# Side-chain replacements in a nanobody against a pRiA4b Orf3-like protein

One isoleucine, on a strand of the target, meets all three complementarity-determining regions (CDRs) of the starting nanobody. Around it lie serine- and glycine-bearing strands, acidic loops and a stretch of helix. The target is a plasmid pRiA4b Orf3-like domain-containing protein from Hyphomicrobiales, possibly a single domain of it.

Target sequence: MFKASNAVQIHISLDEIEPEVWRRLVLPSDWNLEHLHLAIQAAFNWWNYHLHEFRIGGLRYGDVELLSDGDADDPRVFDFRGVRLRDFDQGAIFGYLYDFGDSWSHSIEVEEFLALDTAPKLGTCIDGARARPPEDVGGVPGYERFLEIMSDKADLKPSAGVVDISTLSGLTSMSRTRMSATL

Starting nanobody: QVQLVESGGGLVQAGGSLRLSCAASRRMLKYYDMAWFRQAPGKEREFVAKINHKGDSTTYGDSVKGRFTISRDNAEYLVYLQMDSLKPEDTAVYYCAAIHGVGDGTDEELFEYWGQGTQVTVSS

Predicted structure:
């Protein structure tokens, strides 16, 4: 049992991409996974247009209203609003999947519980690197293809729609910032 | 896309040794516990071994304790199963699997990613 706290420091990394695309956040420890979902969306500048879920110890957590229409053989989805950040042990690692088509899998590590002088009401992104891949690029395989096209100036223009190249230049590090996770 | 690819299977005589490898795509292993399962013909898939994401905690099925050793090389994105003192009953398809590193679960339905399997045959 960890000590009581008012904040938690977490590290979030986008799986399968090198160099690492990641963010470090400090969030109120009494936030639940719905708040965390919004914080991740804000920290990576995702559009929040796709389904999402958490995978914790192999179990699925998410918005049960949005995810309840799955195949009868699909594993049960637990309501993610019932899980708070303070419910995790320090050092716990779990997953966050955004966009079931593109399969943007993130790994989340609970780094440290904090007792700040003033309990935070907002999330803060305190560090990070690189911009996320473009939305709807076709997952990691599509992103790799996108990067090949951008690096080979002898090839023809991409046939897909407009892609915001500015997100590829990446956040190499960030100073402390405030996020609008609650909107 | 996460992919797990097993290799190193083959035919070996009882009492012999074999080393299986599991290659993961990219940075997957840093955040995942890795495991080996096996399935003999006509039997249920059976837990063999698990190693946590840091490589400092391992769990073994009762039938392989003392004979098999799981290890990982996160810099090379590899997981190994060293199998010593092999018996005919170790004959099976061996599968590599991955789960995010929280909890100590070994039930196969909890694992998120699976390899295609590699055949190990132990002749008497």
């Amino acid at each position: 049992m960890f000590k009581a706290s008012n904040a938690v420091q977490i590290h979030i990394s986008l799986d399968e991409i090198e160099p690492e695309v990641w963010r470090r956040l400090v969030l109120p420890s009494d936030w639940n996974l719905e708040h965390l979902h919004l914080a991740i969306q804000a920290a990576f500048n995702w559009w929040n247009y796709h389904l999402h879920e958490f995978r914790i110890g192999g179990l699925r957590y998410g918005d049960v209203e949005l995810l309840s229409d799955g195949d009868a053989d699909d594993p049960r989805v637990f309501d993610f609003r019932g899980v708070r950040l303070r419910d995790f042990d320090q050092g716990a690692i779990f997953g966050y999947l955004y966009d079931f088509g593109d399969s943007w899998s993130h790994s989340i590590e609970v780094e440290e519980f904090l007792a700040l002088d003033t309990a935070p009401k907002l999330g803060t992104c305190i560090d990070g690197a690189r911009a996320r891949p473009p939305e709807d690029v076709g997952g990691v395989p599509g992103y790799e293809r996108f990067l090949e096209i951008m690096s080979d100036k002898a090839d023809l223009k991409p046939s897909a729609g407009v892609v915001d190249i500015s997100t590829l230049s990446g956040l190499t590090s960030m100073s402390r910032t405030r996020m609008s996770a609650t909107l | 896309q996460v992919q797990l690819v097993e290799s190193g299977g083959g035919l070996v005589q009882a009492g012999g040794s074999l080393r299986l490898s599991c290659a993961a795509s990219r940075r997957m292993l840093k955040y995942y516990d890795m495991a080996w399962f096996r399935q003999a013909p006509g039997k249920e898939r059976e837990f063999v071994a698990k190693i946590n994401h840091k490589g400092d905690s391992t769990t073994y099925g009762d039938s392989v304790k003392g004979r098999f050793t799981i290890s990982r090389d996160n810099a090379e994105y590899l997981v190994y199963l060293q199998m010593d003192s092999l018996k005919p009953e170790d004959t099976a398809v061996y599968y590599c699997a991955a789960i995010h590193g929280v909890g100590d679960g070994t039930d196969e339905e909890l694992f998120e990613y699976w390899g295609q399997g590699t055949q190990v045959t132990v002749s008497s």

All structures and binding effects here come from computation, not measurement. Each step is compared with the working design, the best found up to that point. Numbering is sequential along each chain, not by an antibody scheme.

## 1. G101K

With G101K, affinity for the target will probably fall sharply. Gly101 in CDR3 makes a backbone-to-backbone hydrogen bond with target Ile93, the isoleucine just described, and the lysine variant cannot be placed reliably. So close an approach may leave no room for a long side chain.

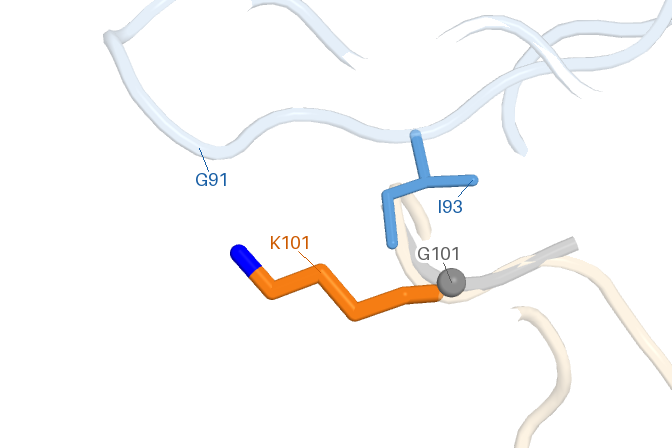
G101K near target Gly91 and Ile93, with the old side chain gray, the new one orange and target residues blue. Dashes in these pictures mark polar contacts in a single prediction; the text goes by what most predictions agree on, which may be fewer bonds.

## 2. Y31T

Variant Y31T has far lower predicted affinity than the working design. Tyr31 in CDR1 lies against target Ser13, Ile93 and Ser107 and hydrogen-bonds to Glu20. With threonine, no dependable binding arrangement emerges, perhaps because its short side chain cannot span this surface.

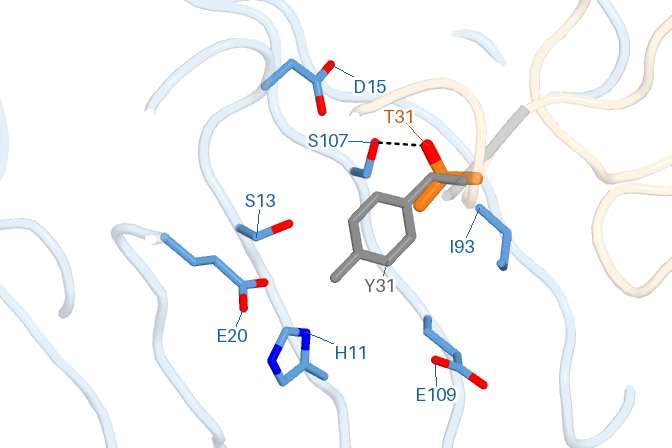
Y31T with target Ser13, Glu20, Ile93, Ser107 and neighbors.

## 3. Y31K

For Y31K, modelled binding deteriorates. Lysine still reaches target Ser107 and forms a salt bridge with Glu109, but gives up Ser13, Ile93 and Glu20. Binder Lys30 and Tyr77 also lose their links to target Glu20 and Glu18. A new charge pair seems a poor substitute for the broad aromatic ring.

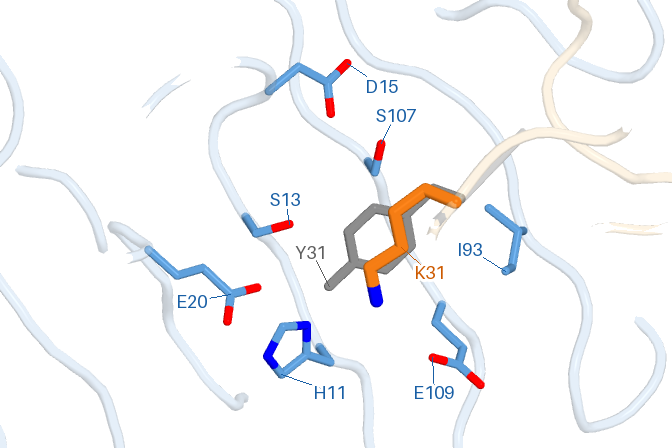
Y31K with target Ser13, Ile93, Ser107, Glu109 and neighbors.

## 4. R26N

If R26N is made, affinity will probably decrease. Arg26 in CDR1 rests on target Glu16 and forms a salt bridge with Glu144; asparagine keeps only the Glu16 contact. Binder Val2, Lys30 and Gly101 lose interactions too, while Val102 gains one with target Ala92, so the decline cannot be assigned to the Glu144 bridge alone.

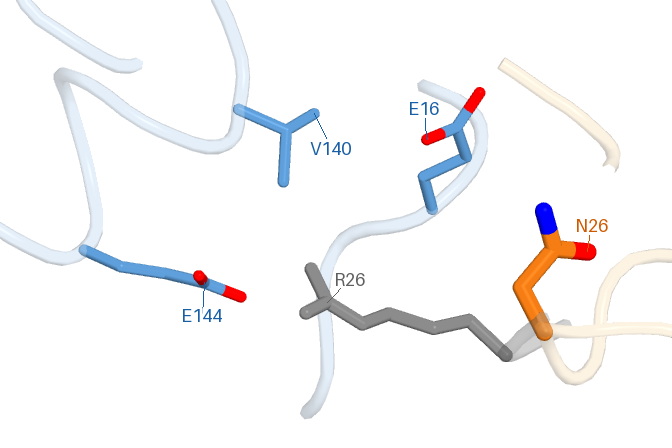
R26N beside target Glu16, Val140 and Glu144.

## 5. E112T

Variant E112T is similar to the working design in predicted affinity and is not kept. Glu112 in CDR3 leans on target Arg55, which threonine only grazes, and binder Gly101 and Val102 each lose a contact. Despite the opposite charges, the original pair shows no salt bridge, which may explain the tolerance.

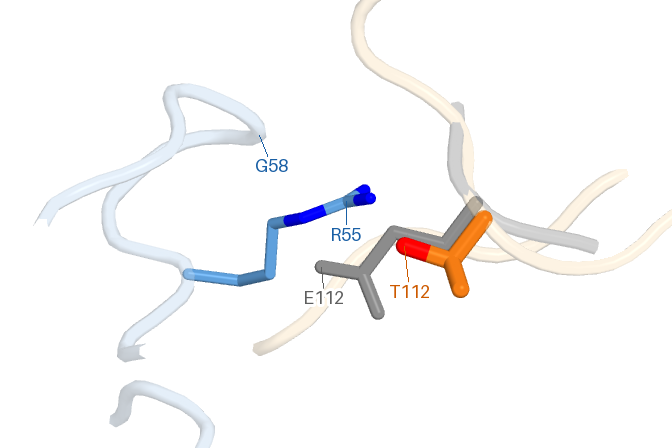
E112T beside target Arg55 and Gly58.

## 6. Y32W

Under Y32W, computed binding stays about the same, and tyrosine is retained. Tyr32 in CDR1 hydrogen-bonds to target Asp15, whereas tryptophan merely brushes Asp15 and Ser107. Binder Val102 gains a backbone hydrogen bond with target Ile93. The tyrosine's bond appears dispensable, and the larger ring finds little to engage.

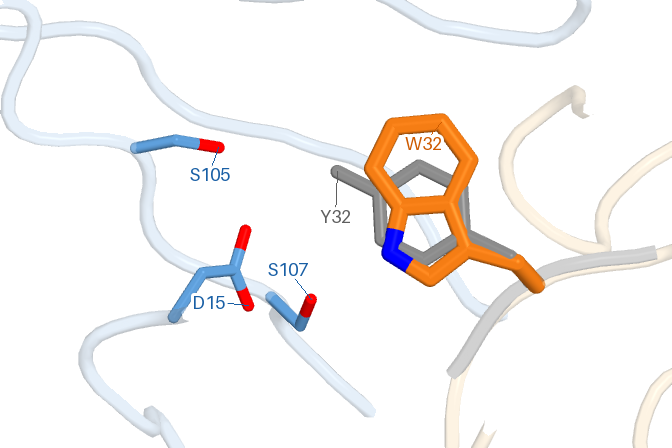
Y32W with target Asp15, Ser105 and Ser107.

## 7. H100F

In the event of H100F, affinity will probably drop steeply. His100 in CDR3 sits against target Ile93, Phe94, Gly95 and Ser107, hydrogen-bonding to Ser107 and the Gly95 backbone. The phenylalanine variant yields no trustworthy complex. Its ring is larger and lacks nitrogens, which suggests that the site needs histidine's shape, polarity or both.

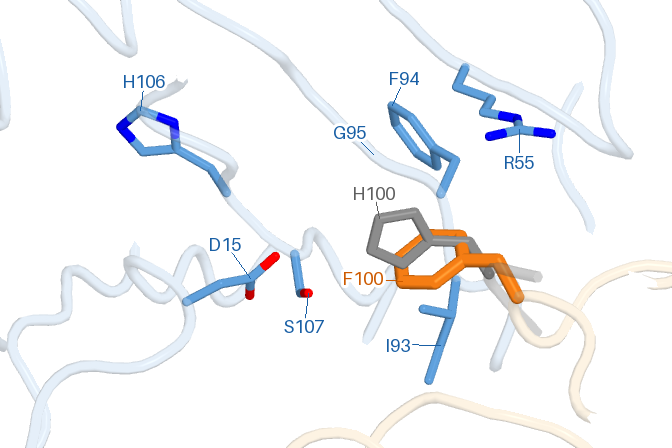
H100F among target Ile93, Phe94, Gly95, Ser107 and neighbors.

## 8. R26H

Variant R26H has much the same predicted affinity as the working design, so arginine stays. Histidine gives up target Glu16 and Glu144 and makes no lasting contact, while binder Val102 gains packing on target Ala92 and a backbone bond with Ile93. The salt bridge therefore looks nonessential; the contacts do not clearly explain why asparagine fares worse.

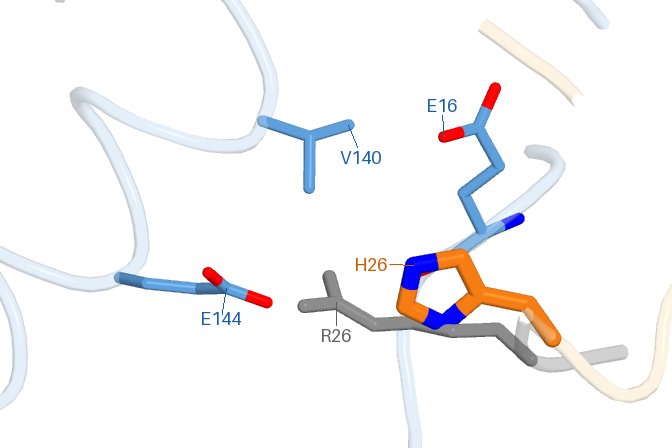
R26H beside target Glu16, Val140 and Glu144.

## 9. H100P

For H100P, modelled binding deteriorates severely, with no credible placement on the target. Proline cannot supply histidine's side-chain hydrogen bonds to target Gly95 and Ser107, and it restricts the CDR3 backbone. Like phenylalanine, it removes the polar ring, a plausible shared cause.

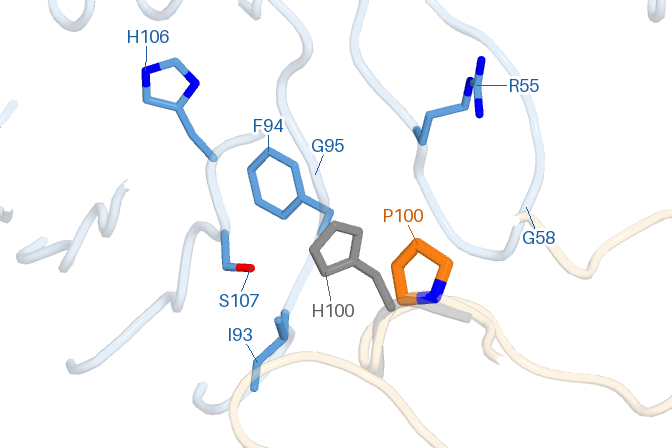
H100P laid onto the earlier design's pose, near target Ile93, Phe94, Gly95 and Ser107.

## 10. Y32F

With Y32F, affinity will probably increase, and this variant becomes the working design. Without the hydroxyl, the ring packs against target Asp15 instead of hydrogen-bonding to it. Binder Gln1 and Tyr113 gain hydrogen bonds to target Ser103 and Ser105, while His100 loses its bond to target Gly95, Gly101 its bond to Ile93, and Val102 its contact with Ile56. The compact ring may let the interface settle more favorably than tyrosine or tryptophan does.

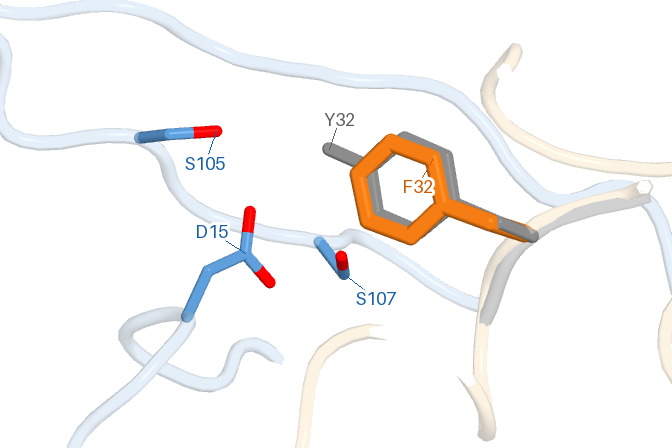
Y32F with target Asp15, Ser105 and Ser107.

## 11. G103S

Variant G103S is similar in predicted affinity to the working design and is set aside. Gly103 in CDR3 has no persistent target contact, and serine comes to rest on target Gly57. The small side chain fits, but the added contact brings no evident benefit.

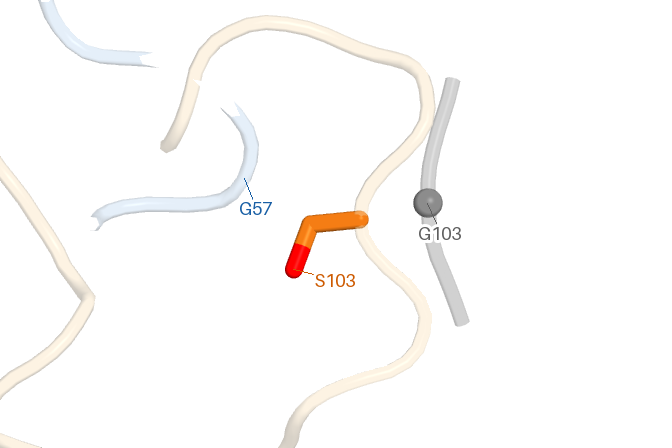
G103S beside target Gly57.

## 12. L110Q

Under L110Q, computed binding weakens. Leu110 in CDR3 covers target Gly58 and Leu59, whereas glutamine shifts to Gly57. Binder Tyr113 loses its hydrogen bond to target Ser105, although Gly101 recovers its bond to Ile93. A polar amide is probably less suited than leucine to this nonpolar patch.

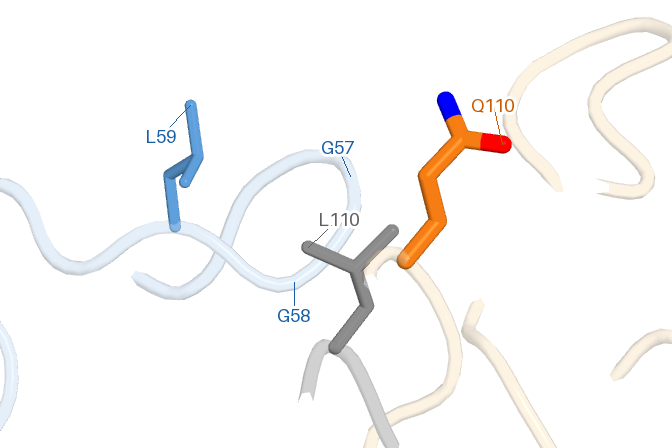
L110Q with target Gly57, Gly58 and Leu59.

## 13. D33G

If D33G is made, affinity will probably rise, and the replacement joins Y32F in the working design. Neither aspartate nor glycine at this CDR1 position holds a target contact, and binder Gln1 and Val102 lose theirs with target Ser103 and Ile93. The contacts do not explain the gain. Less negative charge near an acidic site, or a freer loop, might contribute.

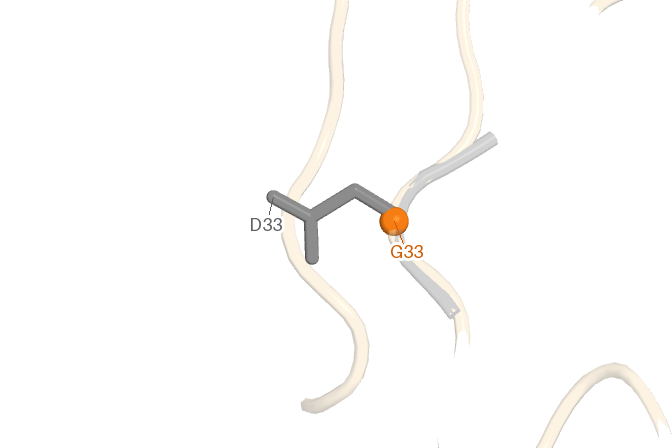
D33G, with no target residue close enough to be drawn.

## 14. G103S

Variant G103S, now made on Y32F/D33G, has higher predicted affinity and is carried forward. Serine, like glycine, only skims target Gly57. Binder Arg26 gains a salt bridge with target Glu16, while Arg27 loses hydrogen bonds to target Ser13 and the Leu14 backbone. Since the same replacement is neutral in step 11, its effect may be indirect and depend on Gly33.

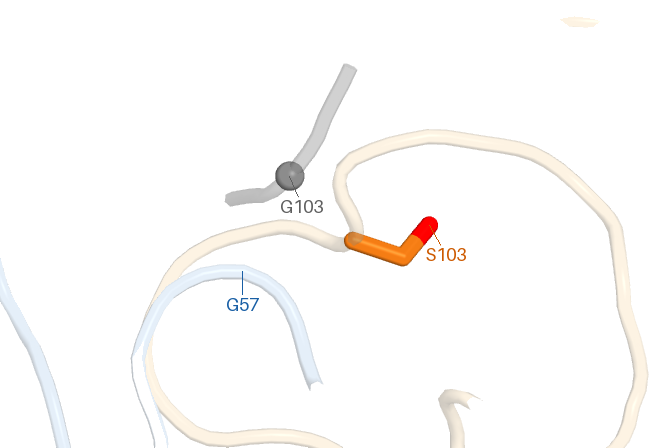
G103S beside target Gly57.

## 15. L110E

For L110E, modelled binding deteriorates. Glutamate makes a backbone-to-backbone hydrogen bond with target Gly58 but gives up leucine's packing on Gly58 and Leu59. Binder Arg26 loses its bridge to target Glu16, and Ile99 its contact with Gly58. As with glutamine, lost hydrophobic cover is the likely cost.

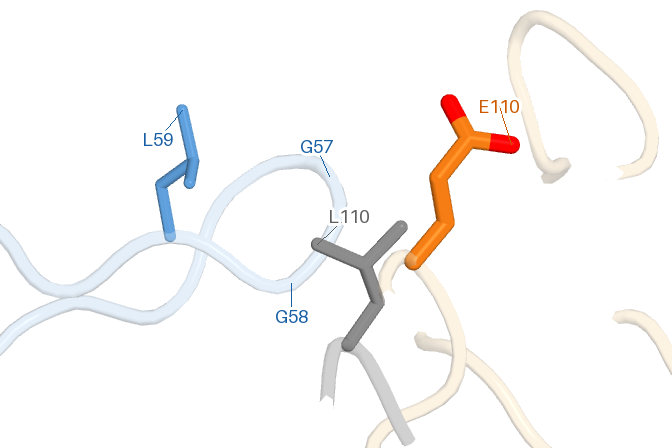
L110E with target Gly57, Gly58 and Leu59.

## 16. Y113F

With Y113F, affinity will probably stay put, and tyrosine remains. Tyr113 in CDR3 hydrogen-bonds to target Ser105, which phenylalanine scarcely reaches, while binder Glu109 gains a backbone hydrogen bond to target Arg55. The hydroxyl either contributes little or is compensated for.

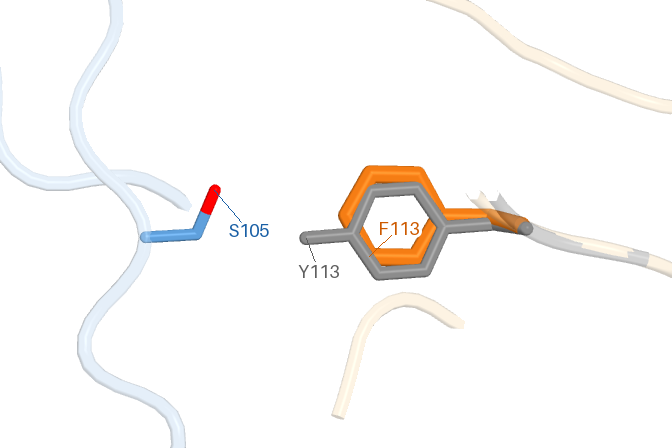
Y113F beside target Ser105.

## What the predictions favor

The best design is Y32F/D33G/G103S. It is predicted to bind far better than the starting nanobody, and its interface is modelled with confidence.

Final nanobody: QVQLVESGGGLVQAGGSLRLSCAASRRMLKYFGMAWFRQAPGKEREFVAKINHKGDSTTYGDSVKGRFTISRDNAEYLVYLQMDSLKPEDTAVYYCAAIHGVSDGTDEELFEYWGQGTQVTVSS

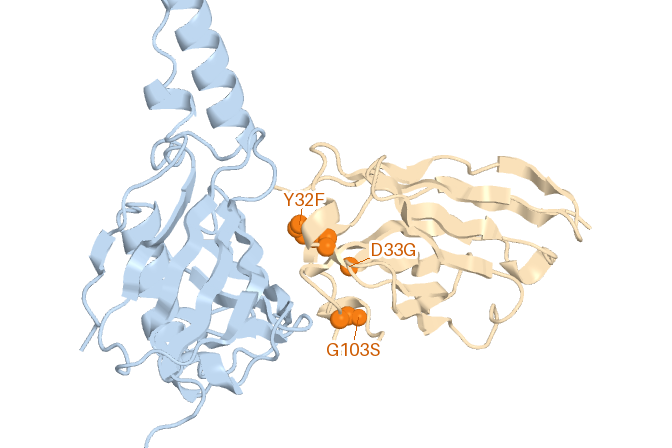
The final complex, with the target pale blue, the binder pale orange and side chains that differ from the start as orange spheres.

The predictions favor an interface carried by binder Tyr31 and His100. Tyrosine spans target Ser13, Ile93 and Ser107 and bonds to Glu20. Histidine, in the final complex, lies against target Phe94 and Gly95 and bonds to Asp15, Ser107 and the His106 backbone. In support, the binder does best with glycine at 101, hydrophobic leucine at 110 over target Gly58 and Leu59, and phenylalanine at 32 against target Asp15. Glycine at 33 is also favored, as is serine at 103 alongside it, apparently for indirect reasons.

Binder positions 112 and 113 tolerate the replacements tried, and 26 accepts histidine but not asparagine. The predictions argue against threonine or lysine at 31, phenylalanine or proline at 100, lysine at 101, and polar or acidic side chains at 110.